Tuning a nanobody against a bacterial DUF3024 protein

The target is a bacterial DUF3024 domain-containing protein.

Target sequence: MPLPELVRALVEKKVVSFYDRRVPPHIRDKVRLAHKVRGKSVTIFEERAPWRAELTDWTSLSVAQMRYDDKTGKWTLYCADRNGRWHEYPELKPTKNIDELLDEIDKDPTKIFWG

Starting nanobody sequence: EVQLVESGGGLVQAGGSLRLSCAASGFSVGMRSMGWYRQAPGKQRVVVASIYKWGETEYPDSVKGRFTISRDNAKNTVYLQMNSLKPEDTAVYYCAKTEFWGGLVTHWGQGTQVTVSS

Folding the sequences together gives this model.
């Protein structure tokens, strides 16, 4: 059961705008942000260009995940632990307002998203 | 105010060891991306050690196996242990607070001189 088409379009637009605000243009040859939509989940990744001679591909680290509940129209924020497992982020209650999730990710008061 | 203060530099004979310290204030070094950089005379400042959120470390090949970055969260201090020092390690060493896997340095320390005599 995928995201409703209009919900997906809105969240992707906001996530792309968030990338533009967060990553300074002069480092974009080394670092970028990306997302992936699977079902009702949107996962945000930080990607890093090859930084050693033996590396040829960009590598990625999961930053945050937003999960949509189509019964309530609310998004829930998830964070990854050190083993890469997703857990509900306790400092933000589910909300219909995607900007609240993105602002929390950006400000990162607990340092769980960016460190 | 974010401040980074390096100490522990000096003159050492080739083959010797030094430990640099970076005392941080205005933020916690725990779960924070930090790095050590060096600048030899006439050269660009380059990274020699990085430590990331979960304690992951990275080193360029030129120092790998000889240098170790670490941190002590209780003292809010980041260290660089330098072993088997060579004359080519002579440089001013800087502590840095970083983001984006070291792609962005947000704050620099003032630097500490390390001189390795042959």
């Amino acid at each position: 059961m995928p995201l409703p088409e209009l919900v997906r379009a809105l969240v992707e637009k906001k996530v792309v705008s968030f990338y533009d605000r967060r990553v300074p243009p002069h480092i974009r040859d080394k670092v970028r942000l990306a997302h992936k939509v699977r079902g009702k989940s949107v996962t945000i990744f930080e990607e890093r260009a090859p930084w050693r001679a033996e590396l040829t591909d960009w590598t990625s680290l999961s930053v945050a995940q937003m999960r949509y509940d189509d019964k309530t129209g609310k998004w829930t924020l998830y964070c990854a632990d050190r083993n890469g497992r997703w857990h509900e982020y306790p400092e933000l209650k589910p909300t219909k307002n995607i900007d609240e999730l993105l602002d929390e990710i950006d400000k990162d008061p607990t340092k769980i998203f960016w460190g | 105010e974010v401040q980074l203060v390096e100490s522990g530099g000096g003159l050492v004979q080739a083959g010797g060891s030094l430990r640099l310290s970076c005392a941080a204030s205005g933020f916690s070094v725990g779960m924070r991306s930090m790095g050590w950089y060096r600048q030899a005379p006439g050269k660009q400042r380059v990274v020699v050690a990085s430590i990331y959120k979960w304690g992951e470390t990275e080193y360029p090949d030129s120092v790998k196996g000889r240098f170790t970055i670490s941190r002590d969260n209780a003292k809010n201090t980041v260290y660089l242990q330098m072993n088997s020092l060579k004359p080519e390690d002579t440089a001013v060493y800087y502590c840095a607070k970083t983001e984006f896997w070291g792609g962005l340095v947000t704050h620099w320390g003032q630097g500490t001189q390390v001189t390795v005599s042959s």

All structures and outcomes here are computed predictions, not measurements.

The first candidate puts K53Y, E58F and W101D into the starting binder. The predicted effect on affinity is strongly detrimental, and no reliable pose emerges. Originally, binder K53 hydrogen-bonds to the backbone of target I112 and F113, binder E58 forms a salt bridge with target R48, and binder W101 lies against target E46, R48 and L61. Losing any of these could matter. The start remains the baseline, which changes only when a candidate beats it.

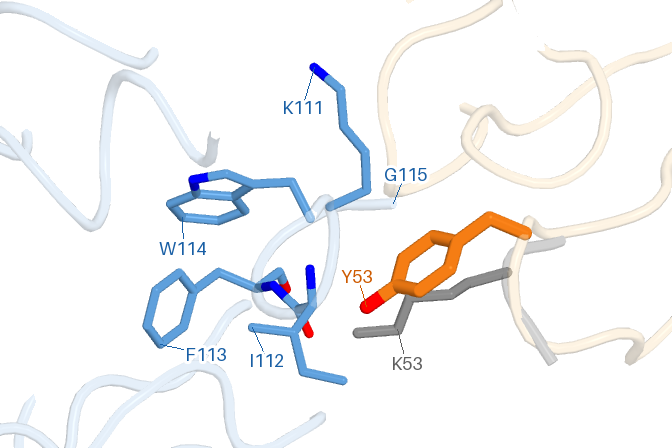
K53Y overlaid on the earlier pose, with the old side chain gray, the new one orange and target K111 to G115 blue. In every panel, a dashed line is a polar contact in that particular model; a bond that most other predictions lack is treated as absent in the text.

Introducing W54Y into CDR2 sharply lowers predicted affinity. The tryptophan rests against target D81, R82 and I112, whereas the tyrosine variant cannot be placed confidently, leaving the cause unclear.

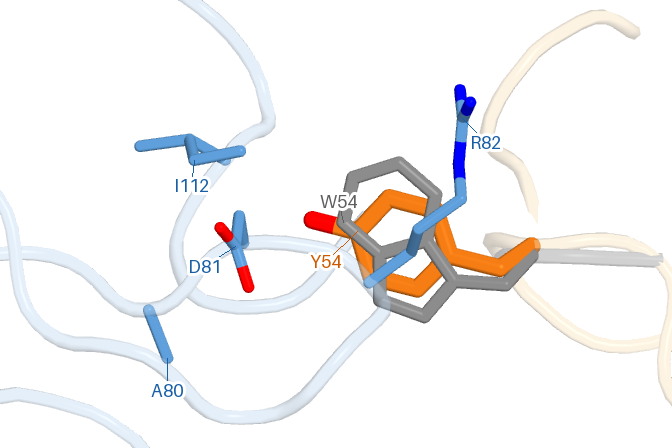
W54Y overlaid on the earlier pose, near target D81, R82 and I112.

If W54E is introduced instead, the predicted verdict is improvement. The glutamate only grazes target L61, but the binder shifts: its K53 and E56 form salt bridges with target E46 and R52, and its K97 hydrogen-bonds to the backbone of target G115. These gains may outweigh the contacts lost around target I112. This becomes the baseline.

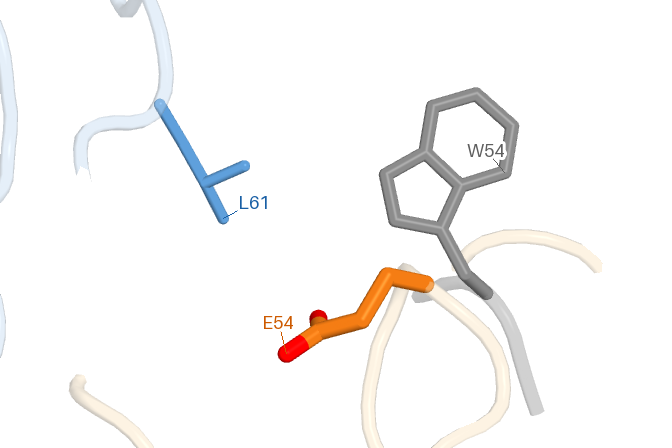
W54E near target L61, with the old binder overlaid on the new pose.

R32S in CDR1, with E99L and L104D in CDR3, is predicted to make a much looser binder. In the baseline, these positions respectively touch target G115, form a salt bridge with target R22, and lean on target P24. No dependable pose remains, perhaps because leucine cannot pair with arginine and aspartate suits a nonpolar proline poorly.

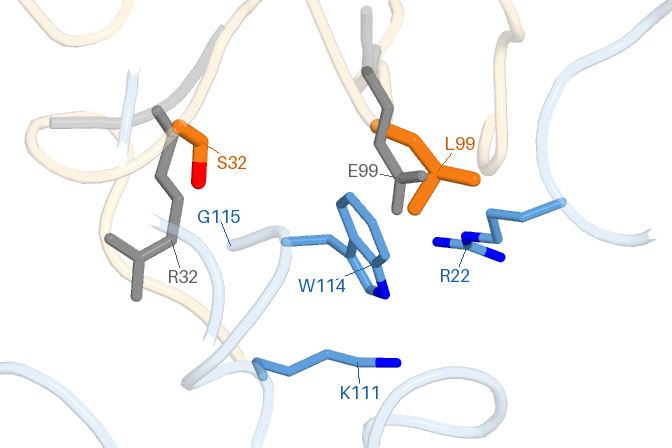
E99L and R32S overlaid on the earlier pose, near target R22, W114 and G115.

The computed binding verdict for Y52N, G103P and H107L is much worse. Beforehand, binder Y52 skims target R48, binder G103 skims target H26 and I27, and binder H107 has no lasting contact. Such light contacts do not explain the result, and the new pose is uncertain.

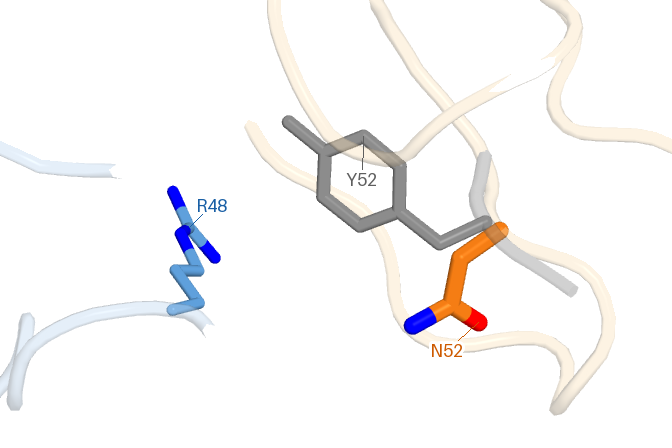
Y52N overlaid on the earlier pose, near target R48.

With E54W and F100Y introduced, predicted affinity falls steeply. Binder F100, in CDR3, sits in a largely nonpolar patch of target R22, V23, P24, I27, V31, L33 and W114. Tyrosine keeps only I27 and V31, possibly because its hydroxyl is awkward to bury. However, the pose also shifts and the polar links gained with W54E disappear, so the blame may be shared.

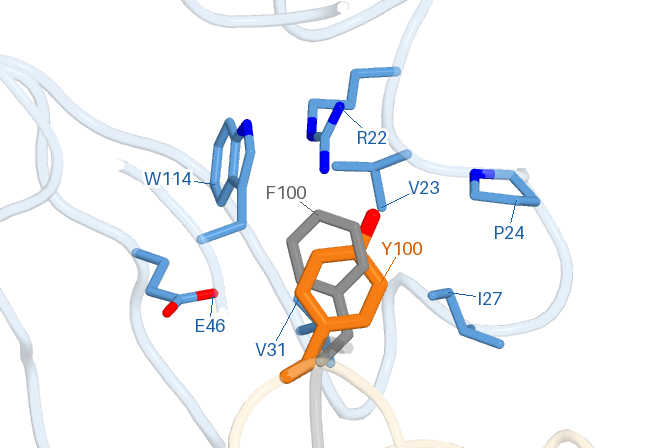
F100Y beside target R22, V23, I27 and V31.

The expected effect of E54W with G103Y is beneficial. Where glycine offered almost nothing, binder Y103 in CDR3 lies against target I27, K30, V31 and R48 and hydrogen-bonds to R48. The pose shifts, trading the links gained with W54E for renewed contact with target D81, R82 and I112. This candidate differs from the start only by G103Y, so the tyrosine accounts for its advantage over that design. Both mutations enter the baseline.

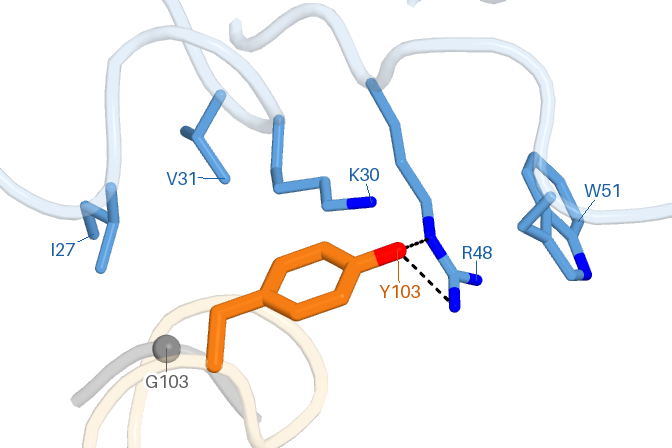
G103Y beside target I27, K30, V31 and R48.

Introducing K53H into CDR2 lowers modelled affinity. Lysine hydrogen-bonds to the backbone of target I112, while histidine bonds to that of W114. Binder W54 also loses its packing against target D81 and R82, suggesting that the long lysine helps keep the loop seated.

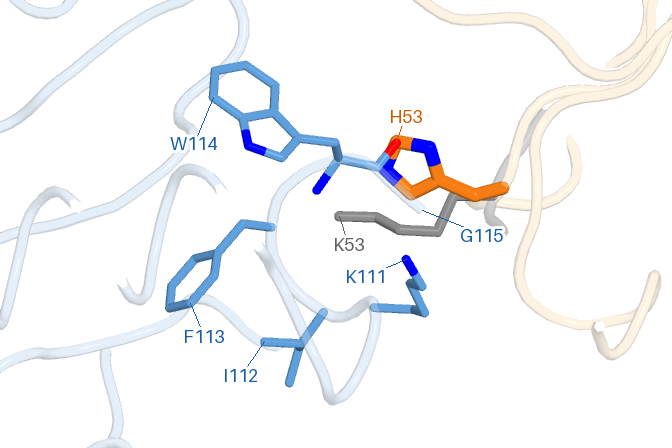
K53H beside target K111 to G115.

If K53M and F100W are introduced, the prediction is impaired binding. Methionine still touches target I112 and G115 but cannot donate lysine's hydrogen bond. The tryptophan reaches further than phenylalanine, adding target P24, L33, E46 and W114, yet binder M31 and W54 both lose target I112. Broader contact at one position need not improve the whole interface.

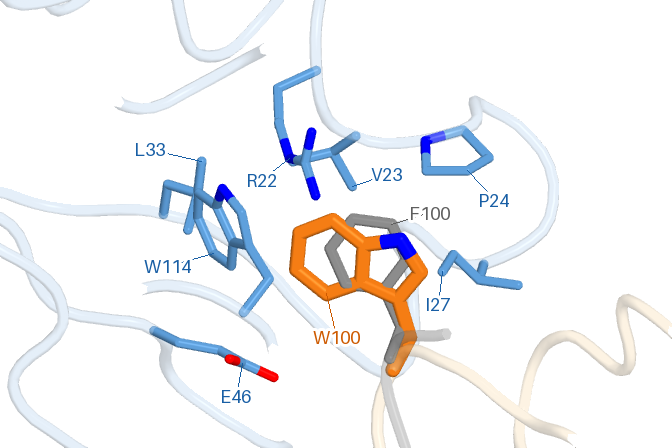
F100W beside target R22, I27, L33 and W114.

F100L with W101G is expected to give a far looser binder than the baseline. Binder F100 covers target R22, V23, I27 and V31, and binder W101 covers target V31 and E46 to R48. Removing both rings probably strips CDR3 of much of its grip, and no trustworthy pose results.

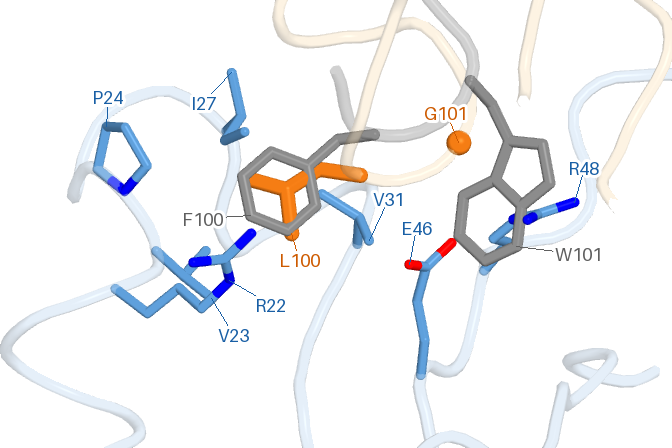
F100L and W101G near target I27, V31, E46 and R48.

For W54Y with F100L, the computed verdict is worsened binding. The tyrosine retains only target R82, and the leucine keeps target I27 and V31 while losing R22 and V23. Both smaller side chains cover less of the target, and either may contribute.

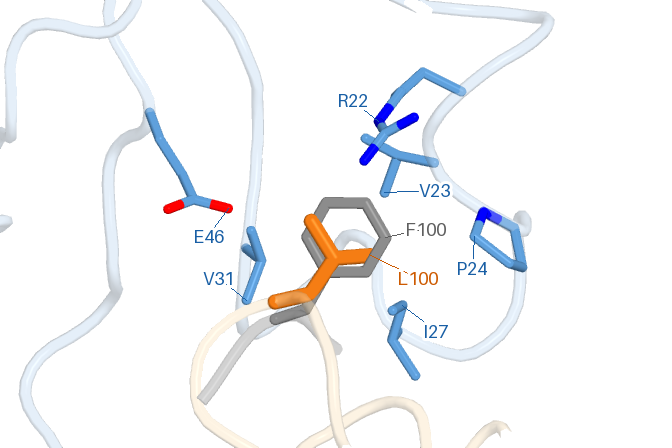
F100L beside target R22, V23, I27 and V31.

With F100R and Y103W introduced, modelled affinity drops greatly, and the binder has no convincing placement. Arginine would bring a positive charge into the nonpolar patch beside target R22, while tryptophan lacks the tyrosine hydroxyl that probably bonds to target R48.

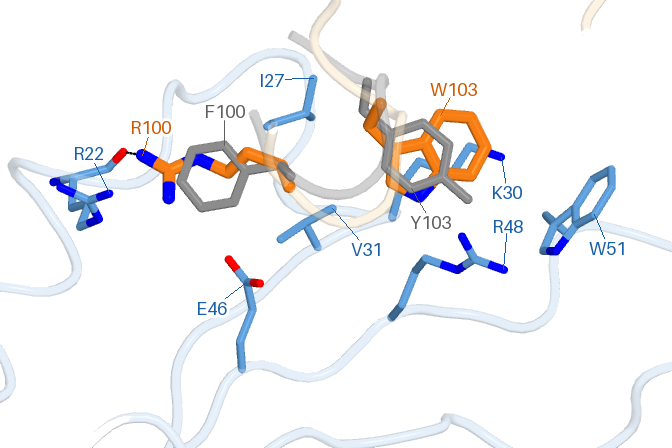
F100R and Y103W near target R22, I27, V31 and R48.

The predicted effect of M31L with F100L is detrimental. In CDR1, methionine rests on target I112, whereas leucine only brushes target K111 and G115. Binder L100 again misses target R22 and V23. The costs of the two mutations cannot be separated.

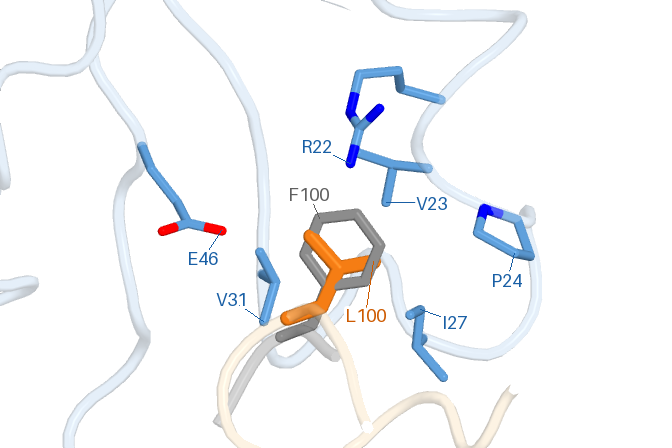
F100L near target V23, P24, I27 and V31.

Introducing W54Y and W101G greatly lowers expected affinity. The tyrosine gives up target D81 and I112, and the glycine keeps only a glancing contact with target R48. The salt bridge from binder E58 to that arginine also goes, so the bulky W101 may support its neighbors too.

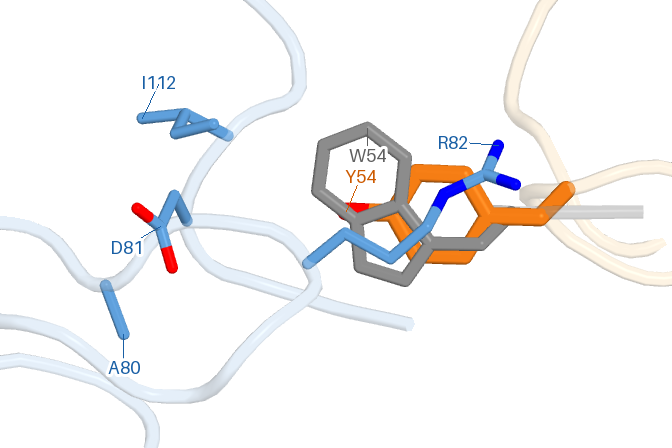
W54Y beside target D81, R82 and I112.

If E58W and Y103D are introduced, the computed verdict is severe impairment, with no reliable pose. Both original side chains hold target R48, one by a salt bridge and the other by packing and a hydrogen bond. Tryptophan lacks the charge and aspartate lacks the ring, which plausibly undoes that hold.

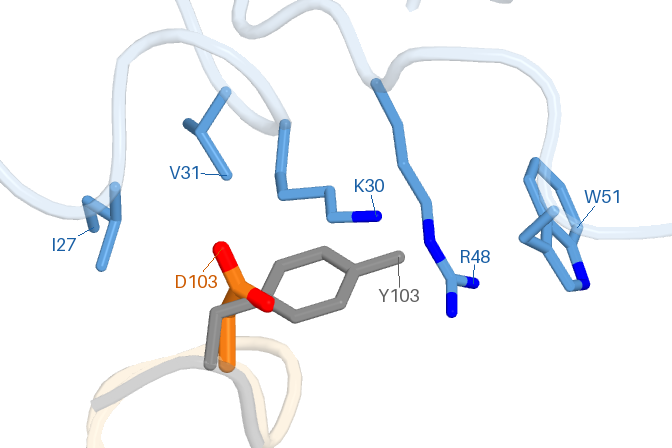
Y103D overlaid on the earlier pose, near target I27, V31 and R48.

M31W with W101Y is predicted to make a looser binder. Despite its bulk, binder W31 loses target I112 and scarcely reaches target G115. Binder Y101 keeps target E46 and R48 but not V31 or E47. Poorer fit at either site could be responsible.

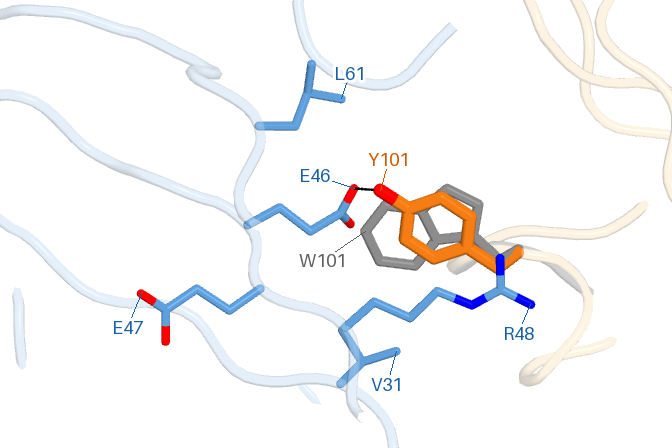
W101Y beside target V31, E46, E47 and R48.

The modelled verdict for R32S, S33Q and K97D is improved binding. In CDR1, serine at 32 removes a positive charge close to target K111. Glutamine at 33 hydrogen-bonds to the backbone of target W114 and rests on G115, which the shorter serine hardly touched. Binder position 97 has no persistent target contact before or after. Less repulsion and the new bond are plausible causes, though neither is isolated. All three mutations join the baseline.

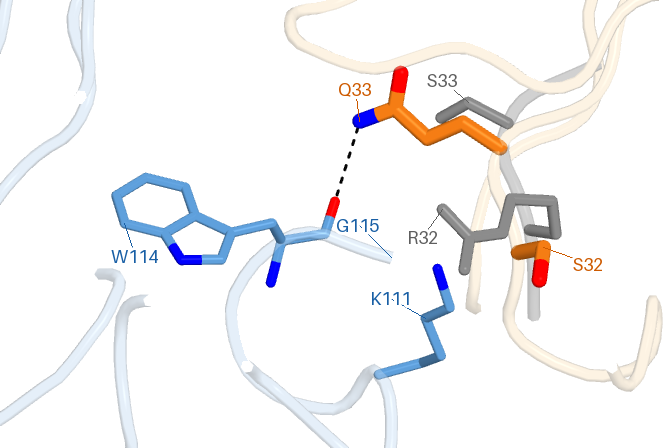
R32S and S33Q beside target K111, W114 and G115.

With E58V and W101I introduced, predicted affinity falls sharply. Valine keeps contact with target W51 but forfeits the salt bridge to R48. Isoleucine loses tryptophan's hydrogen bond to target E46 and its contact with L61. Binder Y103 also lets go of target R48, and a new salt bridge from binder E56 to target R52 apparently cannot compensate.

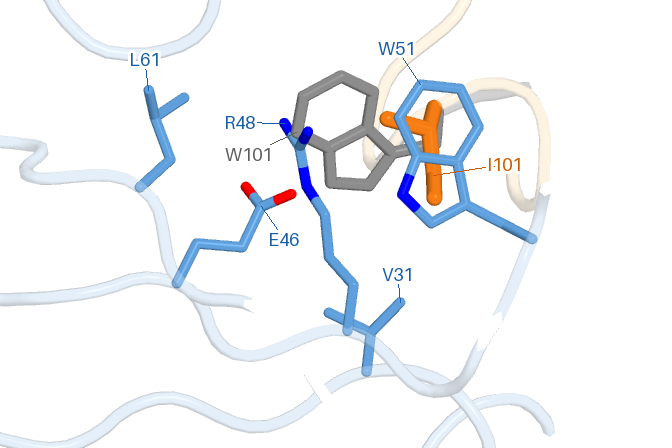
W101I beside target E46, R48, W51 and L61.

On this baseline, the expected effect of W54Y with W101G is again strongly detrimental. The tyrosine gains a hydrogen bond to the backbone of target A80 but loses I112. Glycine hardly touches target E46 and R48, and binder E58 loses target R48 and W51, much as it lost its salt bridge before.

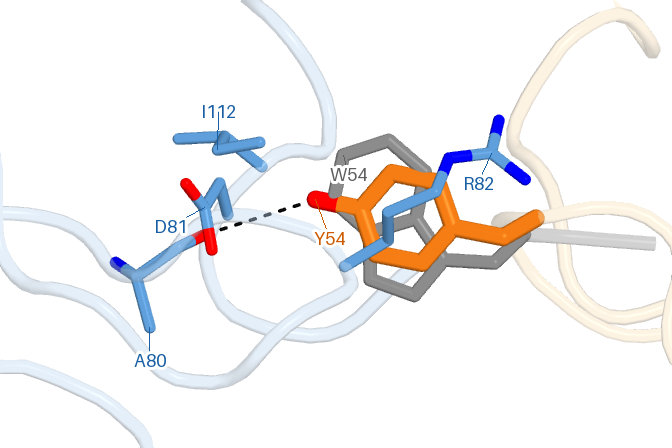
W54Y beside target A80, D81, R82 and I112.

The best design is the start plus R32S, S33Q, K97D and G103Y. It is predicted to bind far better than the start, with a confidently modelled interface.

Final sequence: EVQLVESGGGLVQAGGSLRLSCAASGFSVGMSQMGWYRQAPGKQRVVVASIYKWGETEYPDSVKGRFTISRDNAKNTVYLQMNSLKPEDTAVYYCADTEFWGYLVTHWGQGTQVTVSS

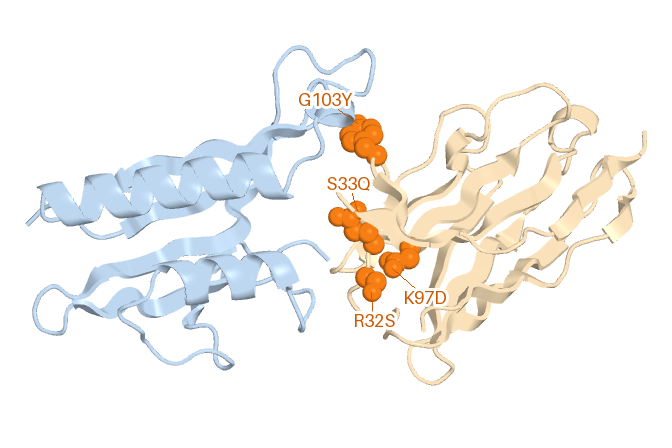
The final complex, with the target pale blue, the binder pale orange and side chains that differ from the start as orange spheres.

Against this target, the predictions favor an aromatic CDR3: phenylalanine at 100 against target R22, V23, I27 and V31, tryptophan at 101 against target E46, R48 and L61, and tyrosine at 103 reaching from target I27 to R48. In CDR2, they favor glutamate at 58 to pair with target R48, and lysine at 53 to bond to the target backbone at I112 and F113. Tryptophan at 54 covers target D81, R82 and I112 in the final pose, although glutamate does better in the starting design, with a shifted pose. In CDR1, the favored combination is methionine at 31, a small neutral residue at 32 near target K111, and glutamine at 33 to reach the target backbone.

The predictions disfavor histidine at binder position 53 and tyrosine at 54. They also disfavor every candidate that replaces binder M31, E58, E99, F100, W101 or Y103, although those replacements are tested only alongside other mutations.